The starting design was a 75-residue minibinder set against a bacterial YgiT-type zinc finger. Its fifth strand paired with a target strand, while its first helix and nearby loops leaned on a target helix.

Target sequence: MVCDICGKEGARIRYVTRSYGKGDNLLVIENIPLVSCPHCGESYFTVETLHEIERIKLHRQSFATKRQVAIAEFASS

Starting design: SIAFVIKKILNVTVIEAIELSDGVYEIKYKYKGYEKEKIMLVIYKPGTNFLRIFVDGEWDLVFVKDLDKLIKENQ

The two are predicted to dock like this:
């Protein structure tokens, strides 16, 4: 696909995972479509994807399911 | 204006938009029906069709179709 940042052909959709917040307010969103271009090195969201991320964050109780996750703290002693 | 663009792409109410330096904006906003205010940073370079947005601990590059046109609307 054409990269909307540099205009060259070769961009691809990658599906990524993002986490927002921490502790008891942690939200993980999986399978977010990210456009990644190997030519310019940029990765970007469309407006539609950005809007959906914000909608999920806003309505997390309606969209999210609970799962156990491993949590580790960096370099605490 | 950058405020109009943010209002349109996220469907939010923009409470205040401040240009911190050339092309760097602090946007205070809220979702309709919610009282909690949020703040984002937005970087816009004139002549491009993308924004860099910092919110909730993440920087994202966002493609906005016809961005220059939208910036000029509702000045």
């Amino acid at each position: 696909m054409v990269c909307d940042i540099c205009g060259k052909e070769g961009a691809r959709i990658r599906y990524v995972t993002r986490s927002y917040g921490k502790g008891d307010n942690l939200l993980v969103i999986e399978n977010i479509p990210l456009v990644s271009c190997p030519h310019c090195g940029e990765s970007y969201f469309t407006v539609e994807t950005l809007h959906e991320i914000e909608r999920i964050k806003l309505h997390r109780q309606s969209f999210a399911t609970k799962r156990q996750v491993a949590i580790a703290e960096f370099a605490s002693s | 204006s950058i405020a109009f663009v943010i209002k349109k792409i996220l469907n939010v109410t923009v409470i205040e938009a401040i240009e911190l330096s050339d092309g760097v904006y602090e946007i205070k906003y809220k979702y309709k029906g919610y009282e909690k205010e949020k703040i984002m940073l937005v970087i816009y370079k004139p002549g491009t069709n993308f924004l860099r947005i910092f919110v909730d601990g993440e920087w994202d590059l966002v493609f906005v179709k016809d961005l220059d046109k939208l910036i000029k609307e509702n000045q």

All structures and outcomes here were computed rather than measured, and real binding may differ.

Along the paired strand, binder Leu61 and Phe63 made backbone hydrogen bonds to target Phe45. Binder Ile9, Leu10 and Val62 covered the target's hydrophobic Val47 and Leu50, and binder Tyr31 and Tyr34 rested on target Leu58. Each variant was compared with the baseline, the best design up to that point.

## Positions 11 and 55

Swapping Asn11 to Thr and Val55 to Ala gave a predicted loss of binding. Binder loop position 11 only grazed target His51 with either side chain. Val55, on the fourth strand, had brushed target Glu54 and Lys57, whereas the smaller alanine made no lasting contact. Such faint contacts explain little, and the starting design remained the baseline.

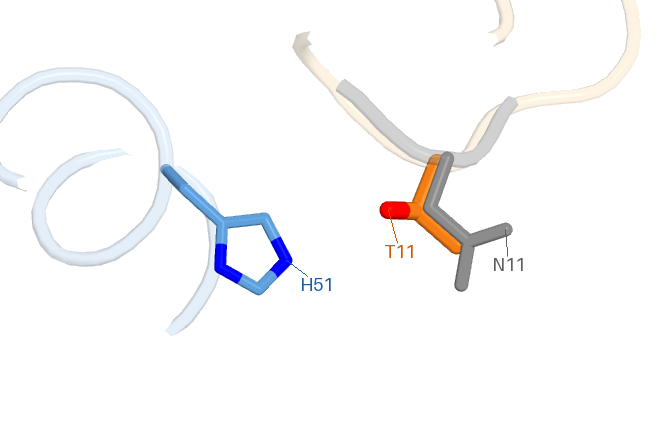
Asn11 to Thr beside target His51, with the old side chain in gray, the new one in orange and target residues in blue. Here and below, any dashes link polar atoms that lie close in one sampled model; the text counts only contacts that most of the models share.

## Positions 34 and 60

With Tyr34 to Glu and Asp60 to Glu, predicted binding suffered badly. The binder no longer had a reliable pose. Its Tyr34 had covered target Leu58, and its Asp60 had formed a salt bridge with target Arg18 while touching Phe45. A charge beside leucine, or a longer acid overshooting the arginine, could each have been responsible.

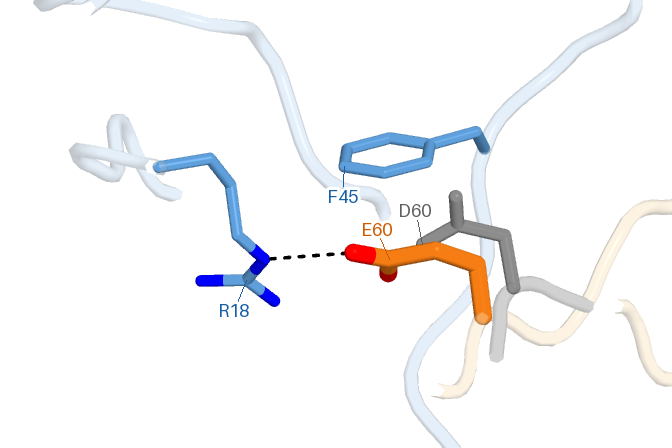
Asp60 to Glu, with target Arg18 and Phe45.

## Positions 10 and 61

Leu10 to Asp with Leu61 to Lys greatly destabilized the modelled complex. Binder Leu10 had sat against target Leu50, and Leu61 against target Ile5, Glu42 and Tyr44. No dependable pose emerged, plausibly because charged groups pay heavily for giving up water to lie on largely hydrophobic surfaces.

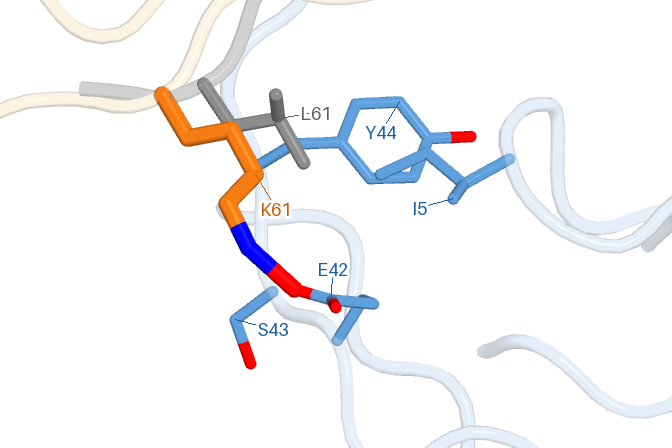
Leu61 to Lys among target Ile5, Glu42, Ser43 and Tyr44.

## Positions 29 and 62

Changing Tyr29 to Asn and Val62 to Phe brought a large predicted loss of binding. The binder could not be placed with confidence. Its Val62 had nestled against target Val47 and Leu50, where a ring may not fit. Tyr29 had only skimmed target Glu54, but it may have supported the binder's own fold from the second strand.

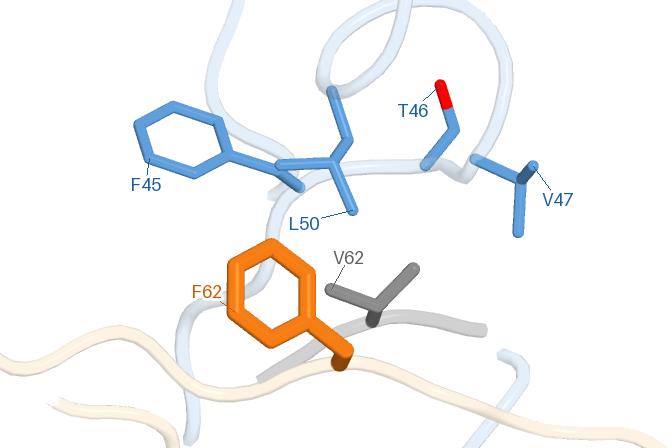
Val62 to Phe near target Phe45, Thr46, Val47 and Leu50.

## Positions 31 and 38

For Tyr31 to Met and Lys38 to Arg, computed binding fell sharply. Binder Met31 still lay against target Glu54 and Leu58 but, lacking a hydroxyl, lost tyrosine's hydrogen bond to Glu54. Arg38, on the binder's third strand, kept a positive charge near target Lys57, just as lysine had.

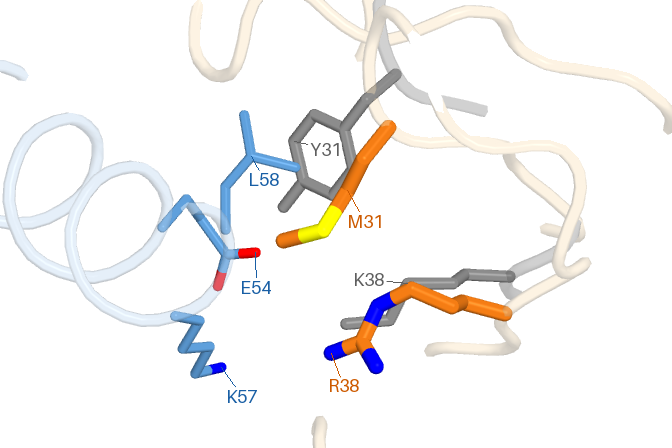
Tyr31 to Met and Lys38 to Arg, with target Glu54, Lys57 and Leu58.

## Positions 38 and 50

Lys38 to Arg with Phe50 to Leu left the modelled complex about as stable as before. Binder Arg38 again faced target Lys57, and Leu50 took over the ring's contact with target Ile5. Elsewhere the binder gained hydrogen bonds to target Tyr20 and Gly21 but lost the salt bridge from its Arg52 to target Glu42. The baseline stayed. Since arginine was tolerated here, Met31 seems the likelier cause of the previous drop.

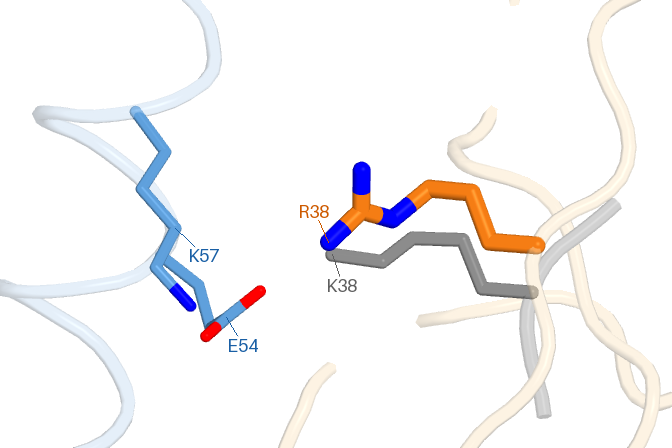
Lys38 to Arg beside target Glu54 and Lys57.

## Positions 61 and 63

Taking Leu61 to Tyr and Phe63 to Tyr was predicted to weaken binding. Both binder residues kept their backbone hydrogen bonds to target Phe45, and Tyr63 still touched target Asp4 and Tyr44. Tyr61, however, gave up leucine's packing on target Ile5, Glu42 and Tyr44, suggesting that strand pairing needs well-fitting side chains too.

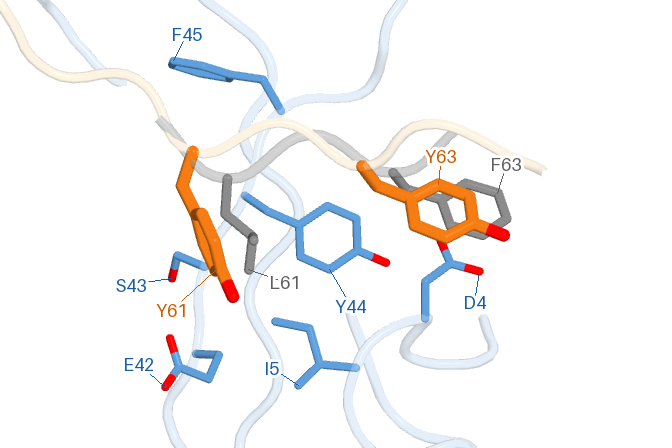
Leu61 to Tyr and Phe63 to Tyr, with target Asp4, Ile5 and Glu42 through Phe45.

## Positions 9 and 40

With Ile9 to Tyr and Met40 to Tyr, predicted binding improved. Binder Tyr9 stayed on target Val47, while Tyr40, on the third strand, just reached target Glu54, where methionine had made no lasting contact. Binder Leu10 now also met target His51, and Phe50 spread onto target Asp4 and Tyr44, although contacts with target Glu42 were lost. The larger rings may have settled the binder more snugly. Both swaps entered the baseline.

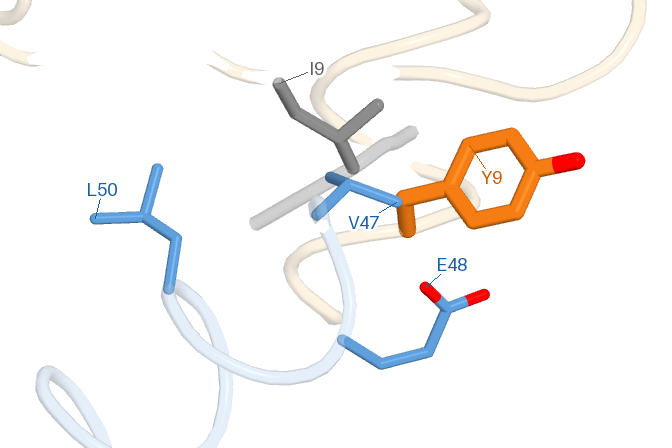
Ile9 to Tyr near target Val47, Glu48 and Leu50.

## Positions 56 and 58

Asp56 to Tyr with Glu58 to Arg strongly destabilized the predicted complex. Binder loop residue Asp56 had formed a salt bridge with target Lys57, despite lying near the acidic Glu54. Tyrosine traded that for packing on target Tyr20 and Gly21. Binder Glu58 had been brushing target Arg18 and Tyr20, and its replacement pressed a positive charge against Arg18. Both electrostatic changes probably hurt.

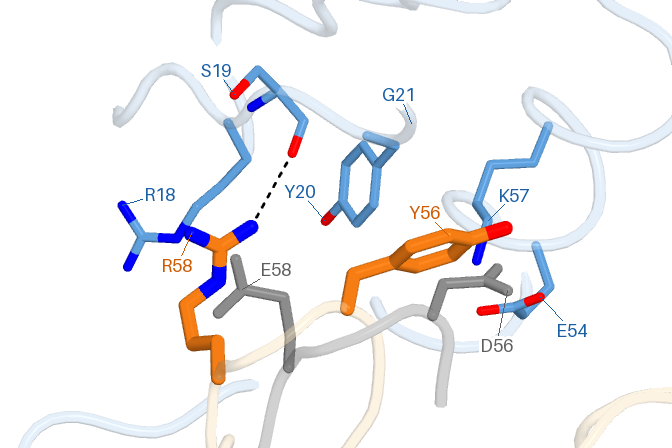
Asp56 to Tyr and Glu58 to Arg, with target Arg18 through Gly21, Glu54 and Lys57.

## Positions 50 and 58

Swapping Phe50 to Ala and Glu58 to Thr led to a steep loss of predicted binding. There was no trustworthy pose. Binder Phe50 had covered target Asp4, Ile5 and Tyr44, whereas Glu58 had only light contacts. Leucine had been tolerated at position 50, so alanine may simply have been too small, though threonine cannot be cleared.

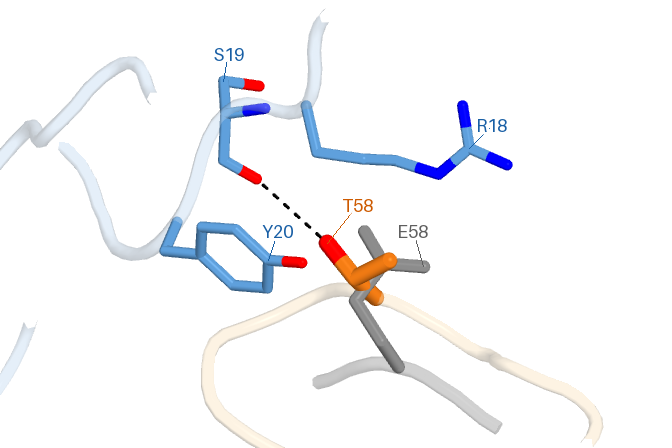
Glu58 to Thr beside target Arg18, Ser19 and Tyr20.

## Positions 9 and 58

For Tyr9 to His and Glu58 to Leu, modelled binding suffered severely. The binder's placement became uncertain. Histidine is smaller and more polar than tyrosine, perhaps making it a poor cover for target Val47, and leucine removed an acid from the neighborhood of target Arg18.

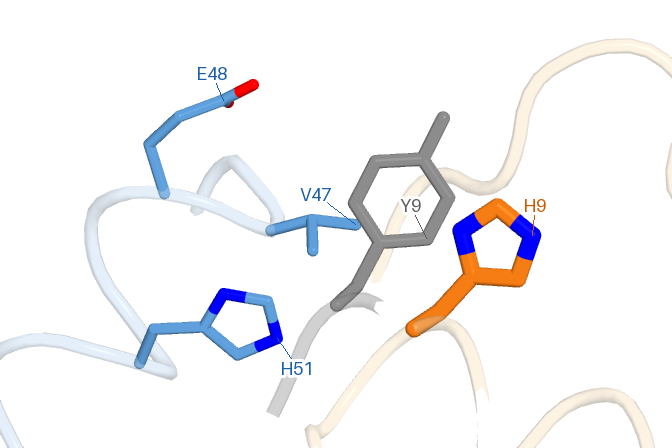
Tyr9 to His near target Val47, Glu48 and His51.

## Positions 9 and 56

Tyr9 to His with Asp56 to Tyr left the computed complex far less stable. Again no reliable pose was found. The swaps altered the binder's cover over target Val47 and removed the acid paired with target Lys57. Each had already appeared in a much poorer variant, so both were suspect, but neither was tested alone.

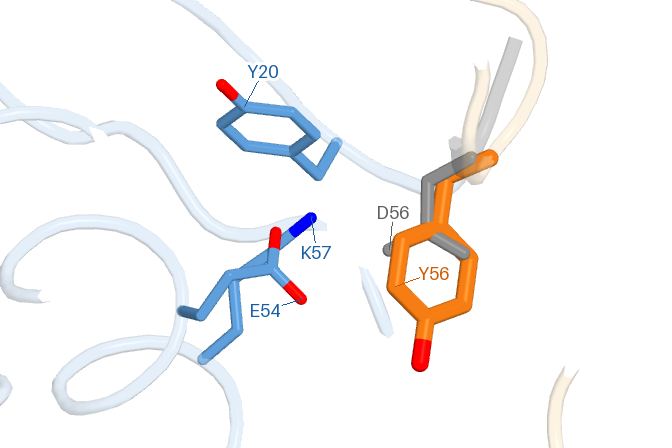
Asp56 to Tyr with target Tyr20, Glu54 and Lys57, the variant laid onto the earlier design's pose.

## Positions 58 and 63

Changing Glu58 to Tyr and Phe63 to Arg produced a predicted gain in binding. Where glutamate had hardly reached, binder Tyr58 lay against target Arg18 and Tyr20 and hydrogen bonded to the backbone of Ser19. Binder Arg63 preserved the packing on target Asp4 and Tyr44 and the backbone bonds to Phe45 and Val47, and added a salt bridge with Asp4.

An aromatic face suits an arginine neighbor, and arginine's long stem can pack while its tip pairs with an acid, so either swap could have helped. Both were carried into the baseline.

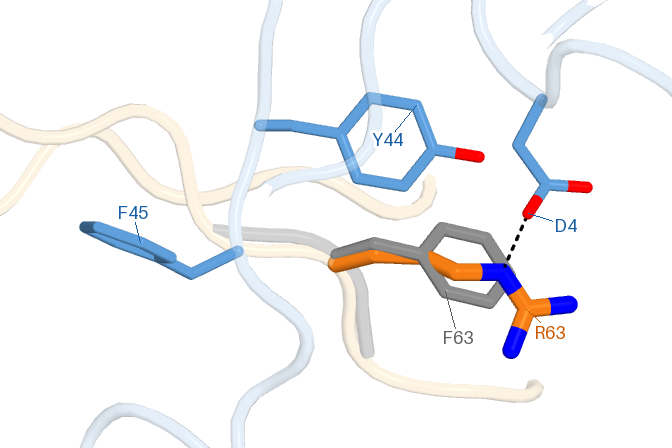
Phe63 to Arg, with target Asp4, Tyr44 and Phe45.

## Positions 9 and 63

With Tyr9 to Val and Arg63 to Lys, predicted binding declined. Binder Lys63 reproduced arginine's contacts, including the salt bridge to target Asp4, but Val9 only grazed target Val47 and His51. Binder Leu10 came away from target Leu50 and His51, and Tyr31 lost its hydrogen bond to target Glu54, hinting at a looser seat on the helix.

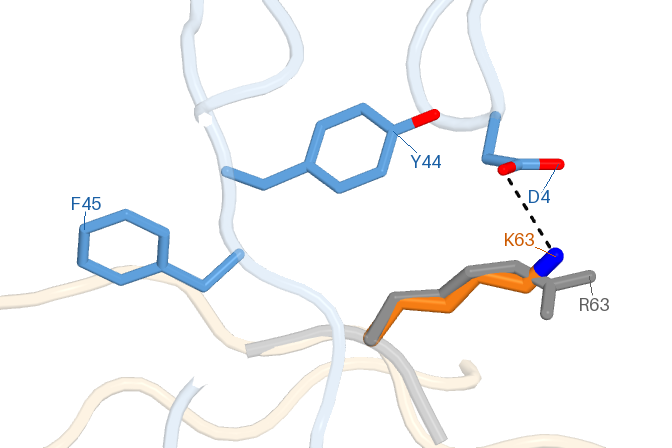
Arg63 to Lys, with target Asp4, Tyr44 and Phe45.

## Positions 9 and 53

Tyr9 to Val with Ile53 to Leu destabilized the modelled complex. This time binder Val9 held onto target Val47, and its backbone hydrogen bonded to target His51, but Leu10 again lost its packing on that histidine. Position 53, on the binder's fourth strand, made only glancing contact with target Leu50 before and after.

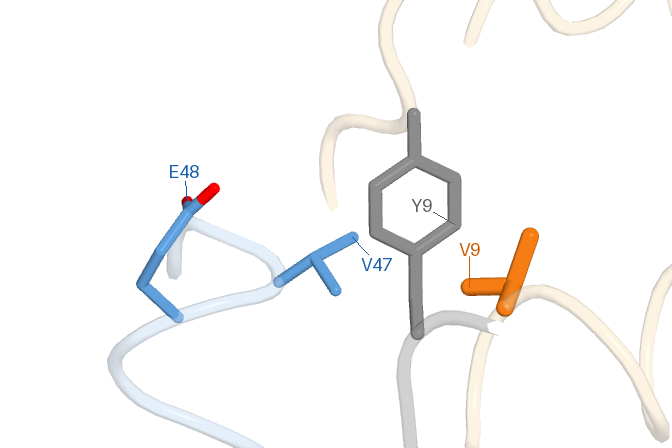
Tyr9 to Val beside target Val47 and Glu48.

## Positions 9 and 46

Swapping Tyr9 to Val and Pro46 to Lys was also expected to cost binding. Binder loop position 46 had no lasting target contact either way. Val9 scarcely reached target Val47 and His51, Leu10 exchanged its packing on target Leu50 and His51 for a backbone hydrogen bond to His51, and Tyr31 lost its bond to target Glu54. With every Val9 variant falling behind, valine was probably too small to keep the helix contacts in place.

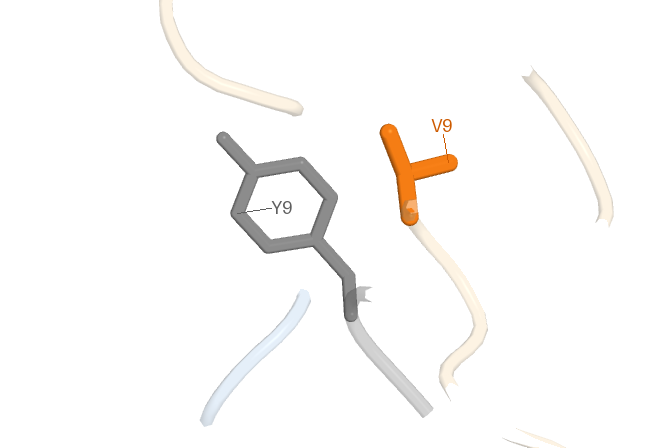
Tyr9 to Val, with the old binder laid onto the new pose and no target residue near enough to draw.

## Positions 31 and 62

For Tyr31 to Glu and Val62 to Thr, predicted binding dropped steeply. No convincing pose remained. Glutamate replaced the binder's hydrogen bond donor to target Glu54 with a like charge and removed a ring from target Leu58. Threonine kept valine's shape but would bring a hydroxyl to target Val47 and Leu50. Either mismatch could explain the result.

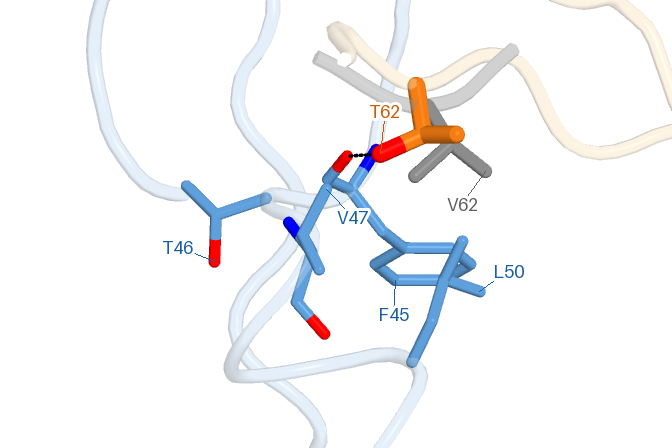
Val62 to Thr near target Phe45, Thr46, Val47 and Leu50.

## What this target wants

The best design carried Ile9 to Tyr, Met40 to Tyr, Glu58 to Tyr and Phe63 to Arg. It was predicted to bind better than the start, with a confidently modelled interface.

Final design: SIAFVIKKYLNVTVIEAIELSDGVYEIKYKYKGYEKEKIYLVIYKPGTNFLRIFVDGYWDLVRVKDLDKLIKENQ

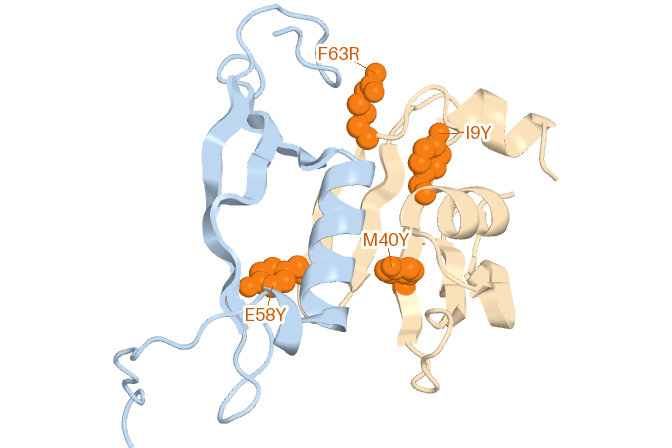
The whole final complex, with the target in pale blue, the binder in pale orange and side chains that differ from the start as orange spheres.

Because swaps came in pairs, preferences at single positions are inferences. The predictions favor a binder strand paired with target Phe45 and Val47, carrying leucine at 61 for target Ile5 and Tyr44, compact valine at 62 for target Val47 and Leu50, and a long basic side chain at 63 for target Asp4. Binder position 50 appears to need hydrophobic bulk over target Ile5.

Along the target helix, they favor binder Tyr9 over Val47, Leu10 over Leu50 and His51, and Tyr31 and Tyr34 over Leu58, with Tyr31 hydrogen bonding to target Glu54 and Tyr40 nearby. They also favor binder Tyr58 against target Arg18 and Tyr20, and aspartates at binder positions 56 and 60 for target Lys57 and Arg18.

The predictions argue against charged or polar groups on the hydrophobic patches, rings at binder positions 61 and 62, small side chains at 9 and 50, and new like charges facing target Arg18 or Glu54.